Designing a minibinder for DNA polymerase III subunit delta

A leucine near the end of a target helix sits at the centre of this site, with a second leucine beside it and a short loop just beyond. The target is DNA polymerase III subunit delta from Betaproteobacteria, and the binder is a 74-residue miniprotein. All structures and binding effects here are inferred by computation, not observed.

Target sequence: MQVRAGELDAQLKKSLLPAYAIHGDEPLLAMEAADAVRGAARRGGFTEREVLEPGRGFDWSEFTHATGSLSLFAAKKIVELRLPTGKPGPQGSAAIAAYCERPSEEQLLLVTLPRLDRTGQGSAWFNALARLGAVVDVWPLDRSRLPAWLGERLARQKQRAPREVLEFLTERVEGNLLAAHQELQKLALLAPEGELALDTVQDAVASVARYDP

Starting binder: HPLTPEEAEARRRRLLEIFIAVLKARVKARPEDGPEERQEFIDEQIDLFLDVFSDDFGPELAPEVYRITYERLQ

In silico complex, binder last:
């Protein structure tokens, strides 16, 4: 199934799927999505974790072994597969597709990868992941959506921002979600709950490691 | 422009004072937390503060931030 980054927490509360593919290049949203899946898996009894990061010369029998072997402690396991190029090659494509046809109930497959092109999104292994579990799209946010995104994030920390505060924050972070996250953390630590005053926000964000004129 | 050592120290004091004041209010807003839940929350907030302001508070200052915060939360 397809899941937007903002919908993942709701999906995880309803059920834990056998596989998750964190698909895209937005670093904050990718990190948050992967953390959410790991957290839900740990609560579901997946207390062991094995990380595979295929590079040149990676032996895909390591994936087959990781997904086929029982834990020494009989614990359920997260198998994390990190695909930095998004291209597992012929052996990797076959191995992923084969696992998706006969998944283990004792394992959760977490795949992280960059945004694939149209050909890659049409691949058998990627579609097998989408059928078995969820593809979570973690794409860059359009700048016109940043004020609404900031407002939603502030609401999670019990803060409300008037229009002038949202405009100030939007100009300061200019669509960089990692920068926006840092400013939100400062506000969570240095500003009260409820309605934010512009002066309070300006003071909190001015207290940064580097000076910006 | 970079801060002088005196300005950096004043900034650290101001940051910590604001943080503790906000943290006190947040702890008070959670009256149903038991002692362990309260301590976990406080520790998480201090760790987040030290991470977010790591340029202002190097790792050598972490024990002092912990001590001062807990002393003021009494």
């Amino acid at each position: 199934m397809q899941v937007r980054a903002g919908e993942l927490d709701a999906q995880l509360k309803k059920s834990l799927l056998p596989a998750y593919a964190i698909h895209g290049d937005e670093p904050l949203l990718a990190m948050e999505a992967a953390d959410a899946v790991r957290g839900a898996a740990r609560r579901g009894g997946f207390t062991e974790r094995e990380v595979l990061e295929p590079g040149r010369g990676f032996d895909w029998s390591e994936f087959t072994h990781a997904t086929g072997s029982l834990s020494l402690f009989a614990a359920k396991k997260i198998v994390e597969l990190r695909l930095p190029t998004g291209k597992p090659g012929p052996q990797g494509s076959a191995a992923i597709a084969a696992y998706c046809e006969r998944p283990s109930e004792e394992q959760l497959l977490l795949v992280t990868l960059p945004r694939l092109d149209r050909t890659g999104q049409g691949s058998a292994w990627f579609n097998a992941l989408a059928r078995l579990g969820a593809v979570v799209d973690v794409w860059p946010l359009d700048r016109s959506r940043l004020p609404a995104w900031l407002g939603e994030r502030l609401a999670r920390q019990k803060q409300r921002a008037p229009r002038e505060v949202l405009e100030f924050l939007t100009e300061r972070v200019e669509g960089n979600l990692l920068a926006a996250h840092q400013e939100l953390q400062k506000l969570a630590l240095l500003a009260p709950e409820g309605e934010l005053a512009l002066d309070t926000v300006q003071d909190a964000v001015a207290s940064v490691a580097r000076y910006d004129p | 422009h970079p801060l002088t050592p005196e300005e950096a120290e004043a900034r650290r004091r101001r940051l910590l004072e604001i943080f503790i004041a906000v943290l006190k209010a947040r702890v008070k807003a959670r009256p149903e937390d038991g002692p362990e839940e309260r301590q976990e929350f406080i520790d998480e907030q201090i760790d987040l503060f030290l991470d977010v302001f790591s340029d202002d508070f190097g790792p050598e200052l972490a024990p002092e931030v912990y001590r001062i915060t807990y002393e003021r939360l009494q």

At the start, binder Phe19, Leu48, Phe49 and Val52 gather around that central leucine, target Leu189, while binder Ile18, Val22 and Phe53 meet its neighbour Leu190. Edits always refer to the binder. Each trial is made from, and compared with, the incumbent, the best design so far.

1. In the binder's first helix, Arg11 rests against target Ser207 and Val208 and hydrogen-bonds to their backbone, while Arg26 bonds to the backbone of target Ala188. Gain, loss or no change from R11I with R26Q? Prediction: a large loss. The variant cannot be placed reliably on the target. Isoleucine cannot hydrogen-bond through its side chain and glutamine is shorter than arginine, so both ends of the helix may lose their hold.

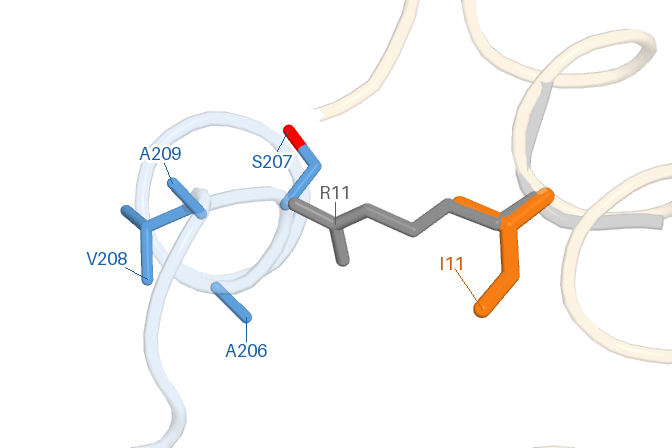
R11I overlaid on the incumbent's pose near target Ser207 and Val208, with the old side chain gray, the new one orange and target residues blue. Each close-up shows one of several predicted models, with close polar atoms joined by dashes; the text counts only contacts that most of the models share.

2. In the second helix, Phe49 touches target Leu189, and Val52 touches Gln185 and Leu189. If F49L and V52W were made, would you expect a stronger or weaker binder? Prediction: much weaker. Leu49 only grazes Leu189, and Trp52 lies against Gln182 and Gln185 instead. Both edits uncover the central leucine, which probably explains the loss.

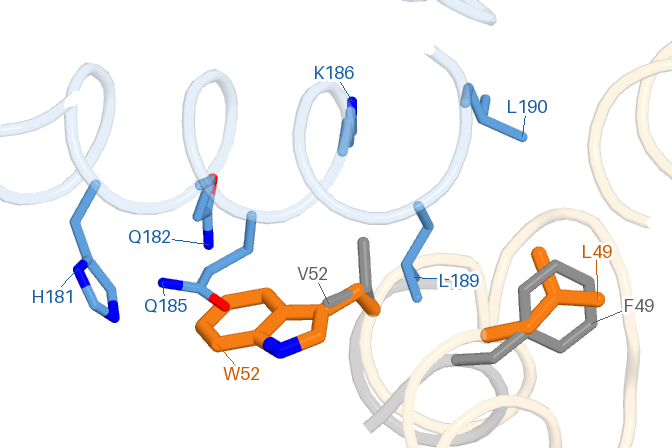
F49L and V52W near target Gln182, Gln185 and Leu189.

3. Arg11 bonds to the target backbone at Ser207 and Val208, and binder loop residue Phe53 lies against target Lys186 and Leu190. Are R11K and F53N likely to hurt the interaction? Prediction: yes, badly. No dependable binding arrangement emerges. Lysine keeps the positive charge, whereas asparagine replaces a greasy ring with a small polar group, making Phe53 the likelier loss, though neither edit is isolated.

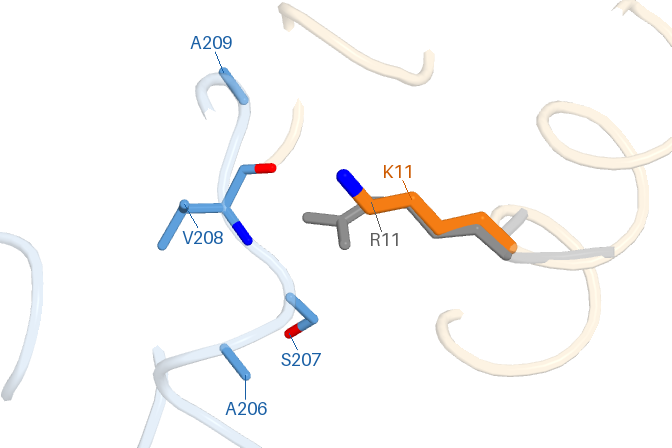
R11K overlaid on the incumbent's pose near target Ser207 and Val208.

4. Neither Glu44, in the second helix, nor Gly58, in a loop, touches the target consistently. Would E44R and G58S tighten or loosen the grip? Prediction: neither, and the incumbent stays. The new residues also make no lasting contact, so even the charge reversal seems too remote to matter.

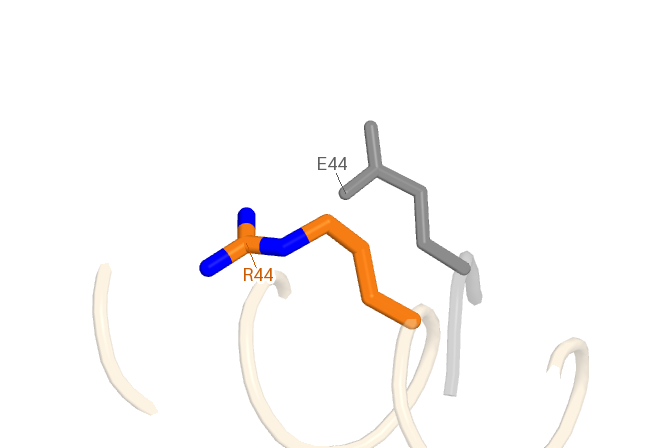
E44R, with no target residue close enough to draw.

5. Phe19, in the first helix, touches target Leu189, and Phe53 touches Lys186 and Leu190. Say what F19W and F53V do to the interaction. Prediction: they loosen it greatly. The binder's position becomes uncertain. Enlarging one ring while removing another plausibly spoils the fit around the leucines, but their shares cannot be separated.

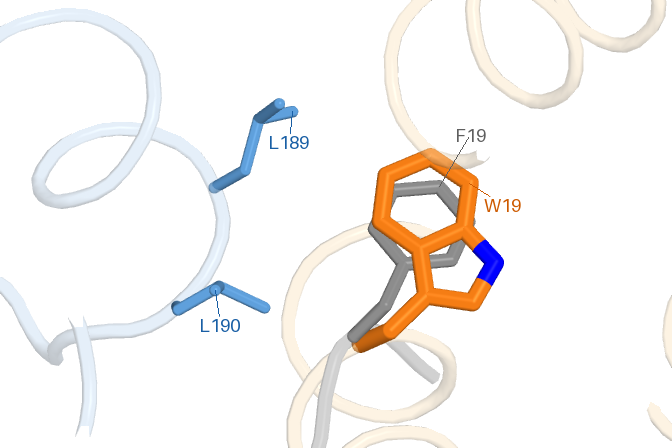
F19W beside target Leu189 and Leu190.

6. His1, at the binder's tip, brushes target Tyr211, while Val22, in the first helix, touches Leu190 and Ala191. Gain, loss or no change from H1M with V22L? Prediction: no real change, so neither is kept. Met1 brushes Ala209, Leu22 extends its contacts to Pro192, and binder Arg26 gains hydrogen bonds to the backbone of Leu189 and Ala191. There seems to be room for leucine, but the extra contacts bring no clear benefit.

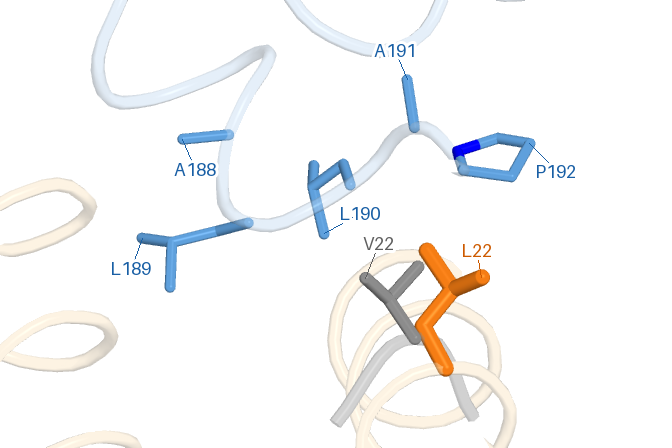
V22L near target Leu190, Ala191 and Pro192.

7. Arg11 holds target Ser207 and Val208, and Leu48, in the second helix, touches Leu189. If R11M and L48F were made, would you expect a stronger or weaker binder? Prediction: neither; the incumbent stays. Met11 touches Ser207 without hydrogen bonds, Phe48 spans Gln185 and Leu189, and binder Phe53 now reaches Leu189. Added packing may offset the lost bonds, or those bonds may matter little.

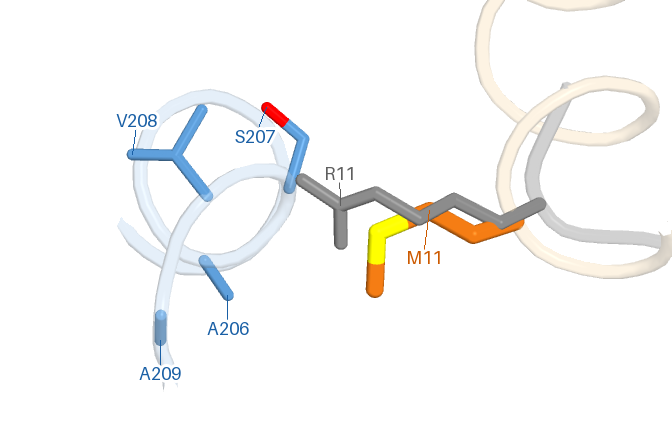
R11M near target Ser207 and Val208.

8. Again Arg11 starts against target Ser207 and Val208, and Leu48 against Leu189. Are R11H and L48M likely to hurt the interaction? Prediction: no, it stays about the same, and neither is kept. His11 lies against Ser207, and Met48 touches Gln185 and Leu189. Arginine's backbone bonds again look dispensable, at least when position 48 reaches further.

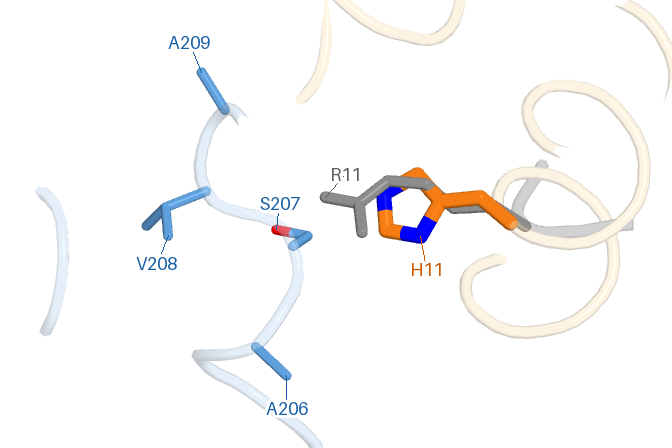
R11H near target Ser207 and Val208.

9. Ile18, in the first helix, touches target Leu190, and Leu48 touches Leu189. Would I18T and L48F tighten or loosen the grip? Prediction: tighten it, and both edits pass into the new incumbent. Thr18, branched like isoleucine but smaller and more polar, keeps the Leu190 contact. Phe48 covers Gln185 as well as Leu189. Its broad ring may help, but L48F brought no net gain alongside R11M, so the credit belongs to the pair.

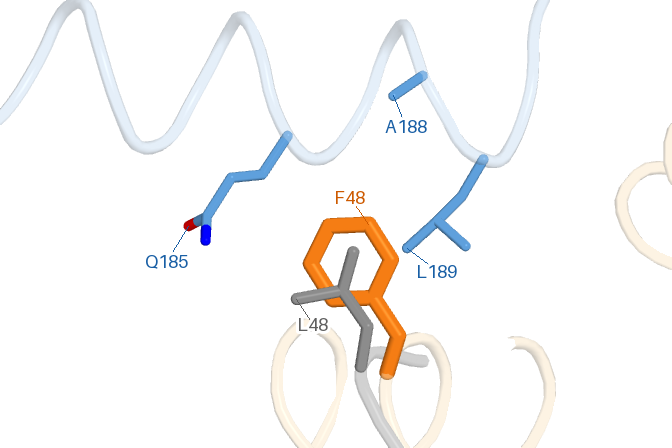
L48F against target Gln185, Ala188 and Leu189.

10. In this incumbent, Arg11 rests on target Ser207, and Phe48 on Gln185 and Leu189. Say what R11L and F48W do to the interaction. Prediction: they loosen it greatly. The variant finds no convincing placement. Position 11 has already accepted nonpolar methionine, so suspicion falls more on tryptophan's bulk, although leucine could contribute.

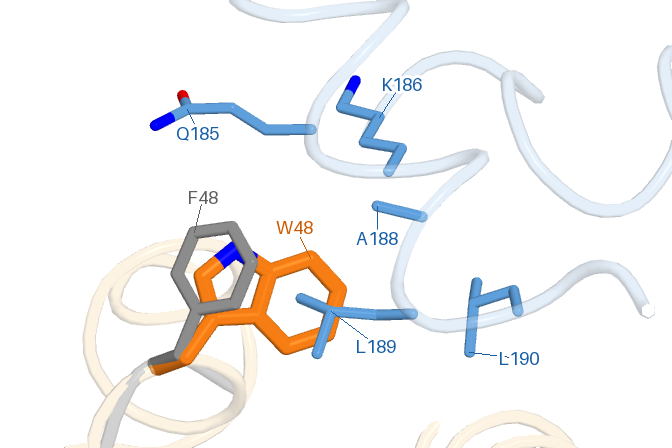
F48W overlaid on the incumbent's pose near target Gln185, Ala188 and Leu189.

11. In the first helix, Arg13 has no lasting target contact, and Arg26 bonds to the backbone of target Ala188. Gain, loss or no change from R13Q with R26K? Prediction: a gain, and both are carried forward. Gln13 stays off the interface. Lys26 keeps the backbone bond and also lies against Glu193, while binder Phe48 gains contact with Ala188. A slim, positive side chain may suit the space between a helix end and an acidic residue, though R13Q could help indirectly.

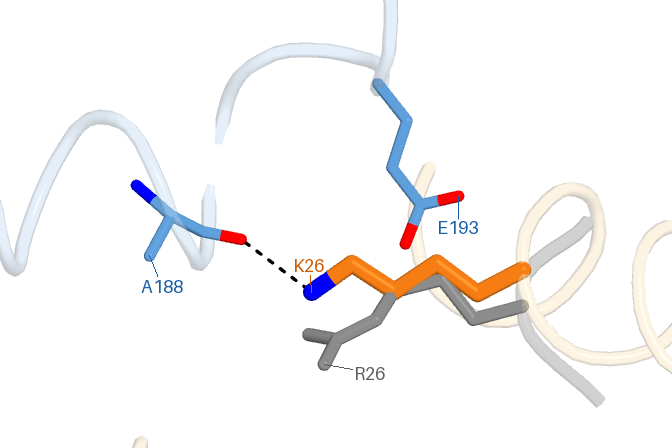
R26K near target Ala188 and Glu193.

12. Glu7, in the first helix, makes no regular target contact, and Phe48 now covers target Gln185, Ala188 and Leu189. If E7L and F48W were made, would you expect a stronger or weaker binder? Prediction: much weaker. The modelled complex is too uncertain to yield contacts. With the companion edit off the interface, tryptophan overfilling position 48 is the likelier cause.

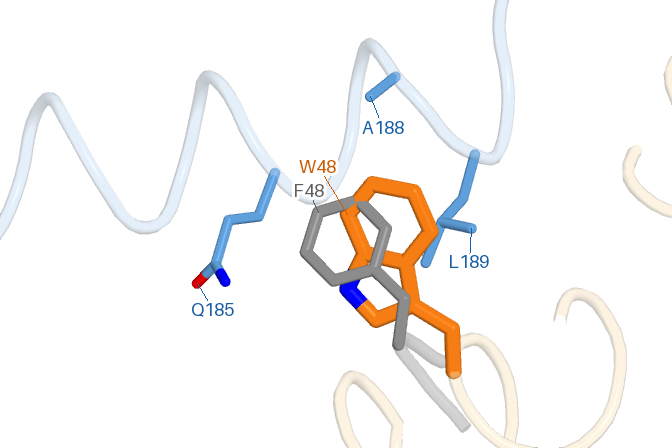
F48W near target Gln185, Ala188 and Leu189.

13. Leu3, in the binder's opening loop, has no stable target contact, and Phe19 touches target Leu189. Are L3E and F19W likely to hurt the interaction? Prediction: yes. Glu3 skims Tyr211, Trp19 still touches Leu189, and binder Leu15 gains Leu190. However, Arg11 loses its bond to Ser207 and Phe48 loses Ala188. The larger ring may nudge its neighbours out of place.

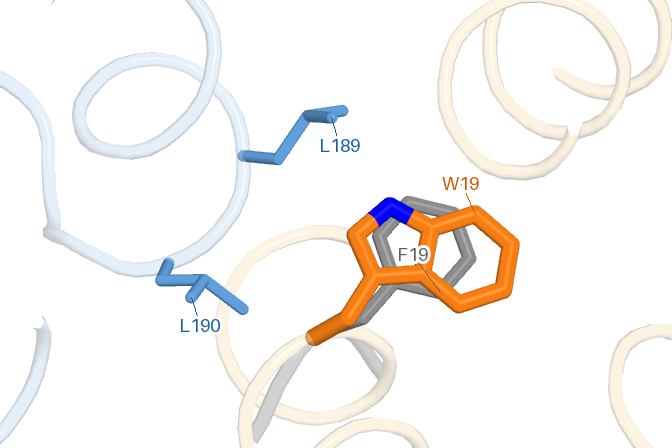
F19W beside target Leu189 and Leu190.

14. Arg11 touches target Ser207 and Val208 and bonds to the Ser207 backbone. Its helix neighbour Arg14, paired with target Asp203 in the starting design, now only grazes Ser207. Would R11M and R14Y tighten or loosen the grip? Prediction: neither, so the incumbent remains. Met11 still touches both residues, and Tyr14 brushes Asp203 and Ala204. This edge of the site apparently needs neither positive charge.

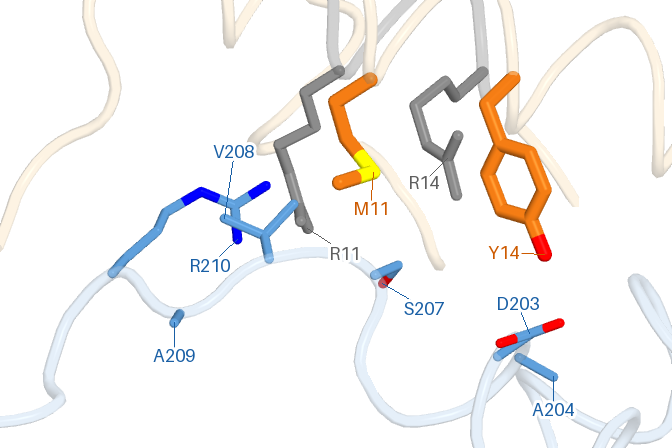
R11M and R14Y near target Asp203, Ala204, Ser207 and Val208.

15. Leu3 stays clear of the target, while Val52 touches target Gln185 and Leu189. Say what L3I and V52F do to the interaction. Prediction: they loosen it. Ile3 also stays clear. Phe52 reaches Gln182, Gln185, Lys186 and Leu189, but binder Phe49 loses Leu189 and Phe53 loses Lys186. A large ring here seems to gain contacts at its neighbours' expense.

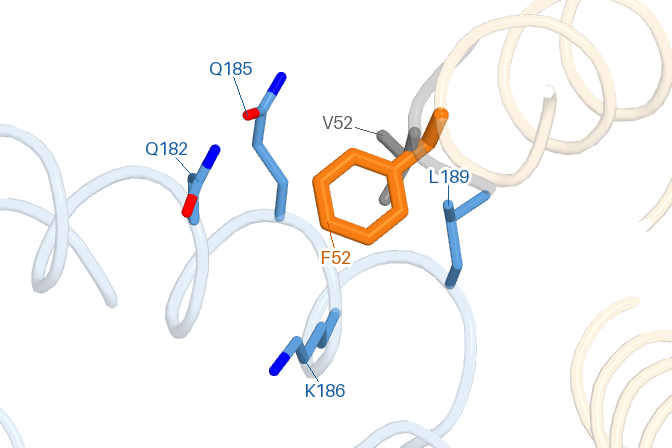
V52F near target Gln182, Gln185, Lys186 and Leu189.

16. Val22 lies against target Leu189, Leu190 and Ala191, and Lys26 bonds to the Ala188 backbone and touches Glu193. Gain, loss or no change from V22N with K26R? Prediction: a loss. Asn22 trades nonpolar packing for hydrogen bonds to the backbone of Leu189 and Ala191. Arg26 keeps the Ala188 bond but not the Glu193 contact, and binder Phe48 loses Ala188. The new bonds may not repay the cost of stripping water from asparagine, and undoing R26K may also count.

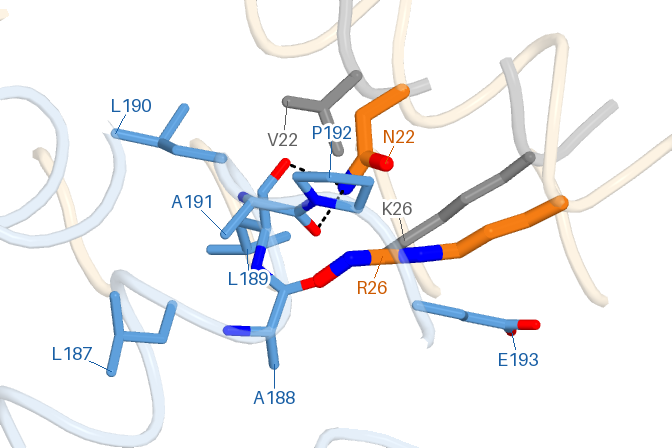
V22N and K26R near target Ala188, Leu189, Ala191 and Glu193.

17. Glu7 sits off the interface, and Phe48 covers target Gln185, Ala188 and Leu189. If E7K and F48W were made, would you expect a stronger or weaker binder? Prediction: much weaker. Lys7 makes no lasting contact, Trp48 misses Ala188, and the binder shifts. Its Ala8 meets Val208, and Arg11 moves its backbone bonding from Ser207 to Asp203 and Ala204, while Phe19 loses Leu189 and Val22 loses Leu190. Every F48W variant fares badly whatever its companion edit, which points to a ring too large for this spot.

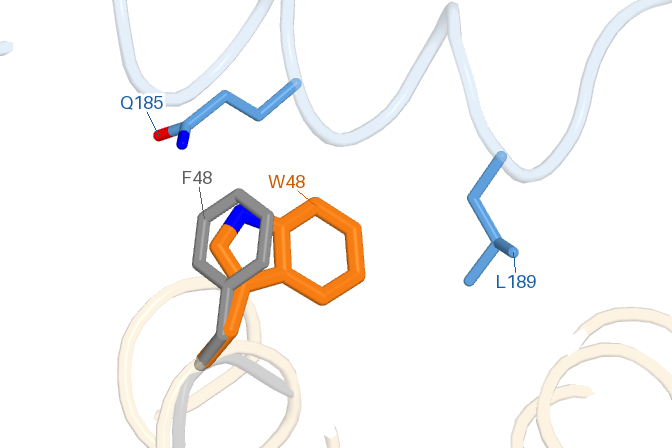
F48W near target Gln185 and Leu189, with the incumbent overlaid on the variant's pose.

The best design overall comes from trial 11 and carries R13Q, I18T, R26K and L48F. It is predicted to bind far better than the starting design, and its interface is modelled with confidence.

Final binder: HPLTPEEAEARRQRLLETFIAVLKAKVKARPEDGPEERQEFIDEQIDFFLDVFSDDFGPELAPEVYRITYERLQ

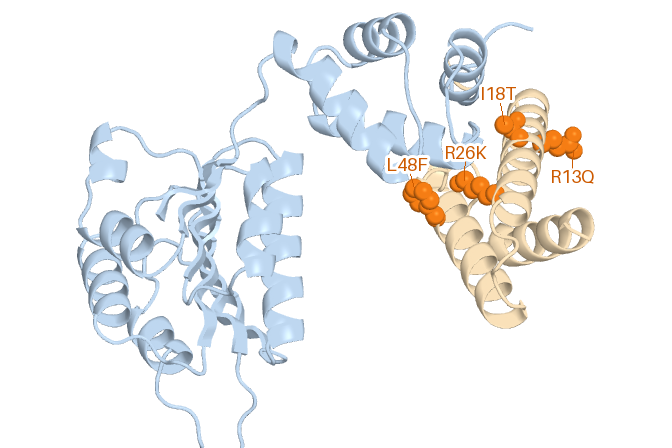
The final complex, with the target pale blue, the binder pale orange and side chains that differ from the start shown as orange spheres.

The predictions favor a snug nonpolar cradle for target Leu189 and Leu190: phenylalanine at binder positions 19, 48, 49 and 53, compact valine at 52, and valine or leucine at 22. Threonine serves at 18 against Leu190. At the rim, they favor Lys26, which bonds to the target's Ala188 backbone and lies against Glu193. Binder Arg30, never edited, also forms a salt bridge with Glu193 in the final model, despite the like charge of target Lys158 nearby. Position 11, facing target Ser207 and Val208, accepts arginine, methionine or histidine; isoleucine, lysine and leucine appear only in pairs that fare badly, so their own effects are unresolved.

The predictions argue against tryptophan at 48 or 19, large rings at 52, smaller side chains at 49 or 53, and asparagine at 22. Because the edits come in pairs, these preferences are inferences, firmest for tryptophan at 48. Across the site, the predictions favor side chains that fit around the two leucines without displacing their neighbours.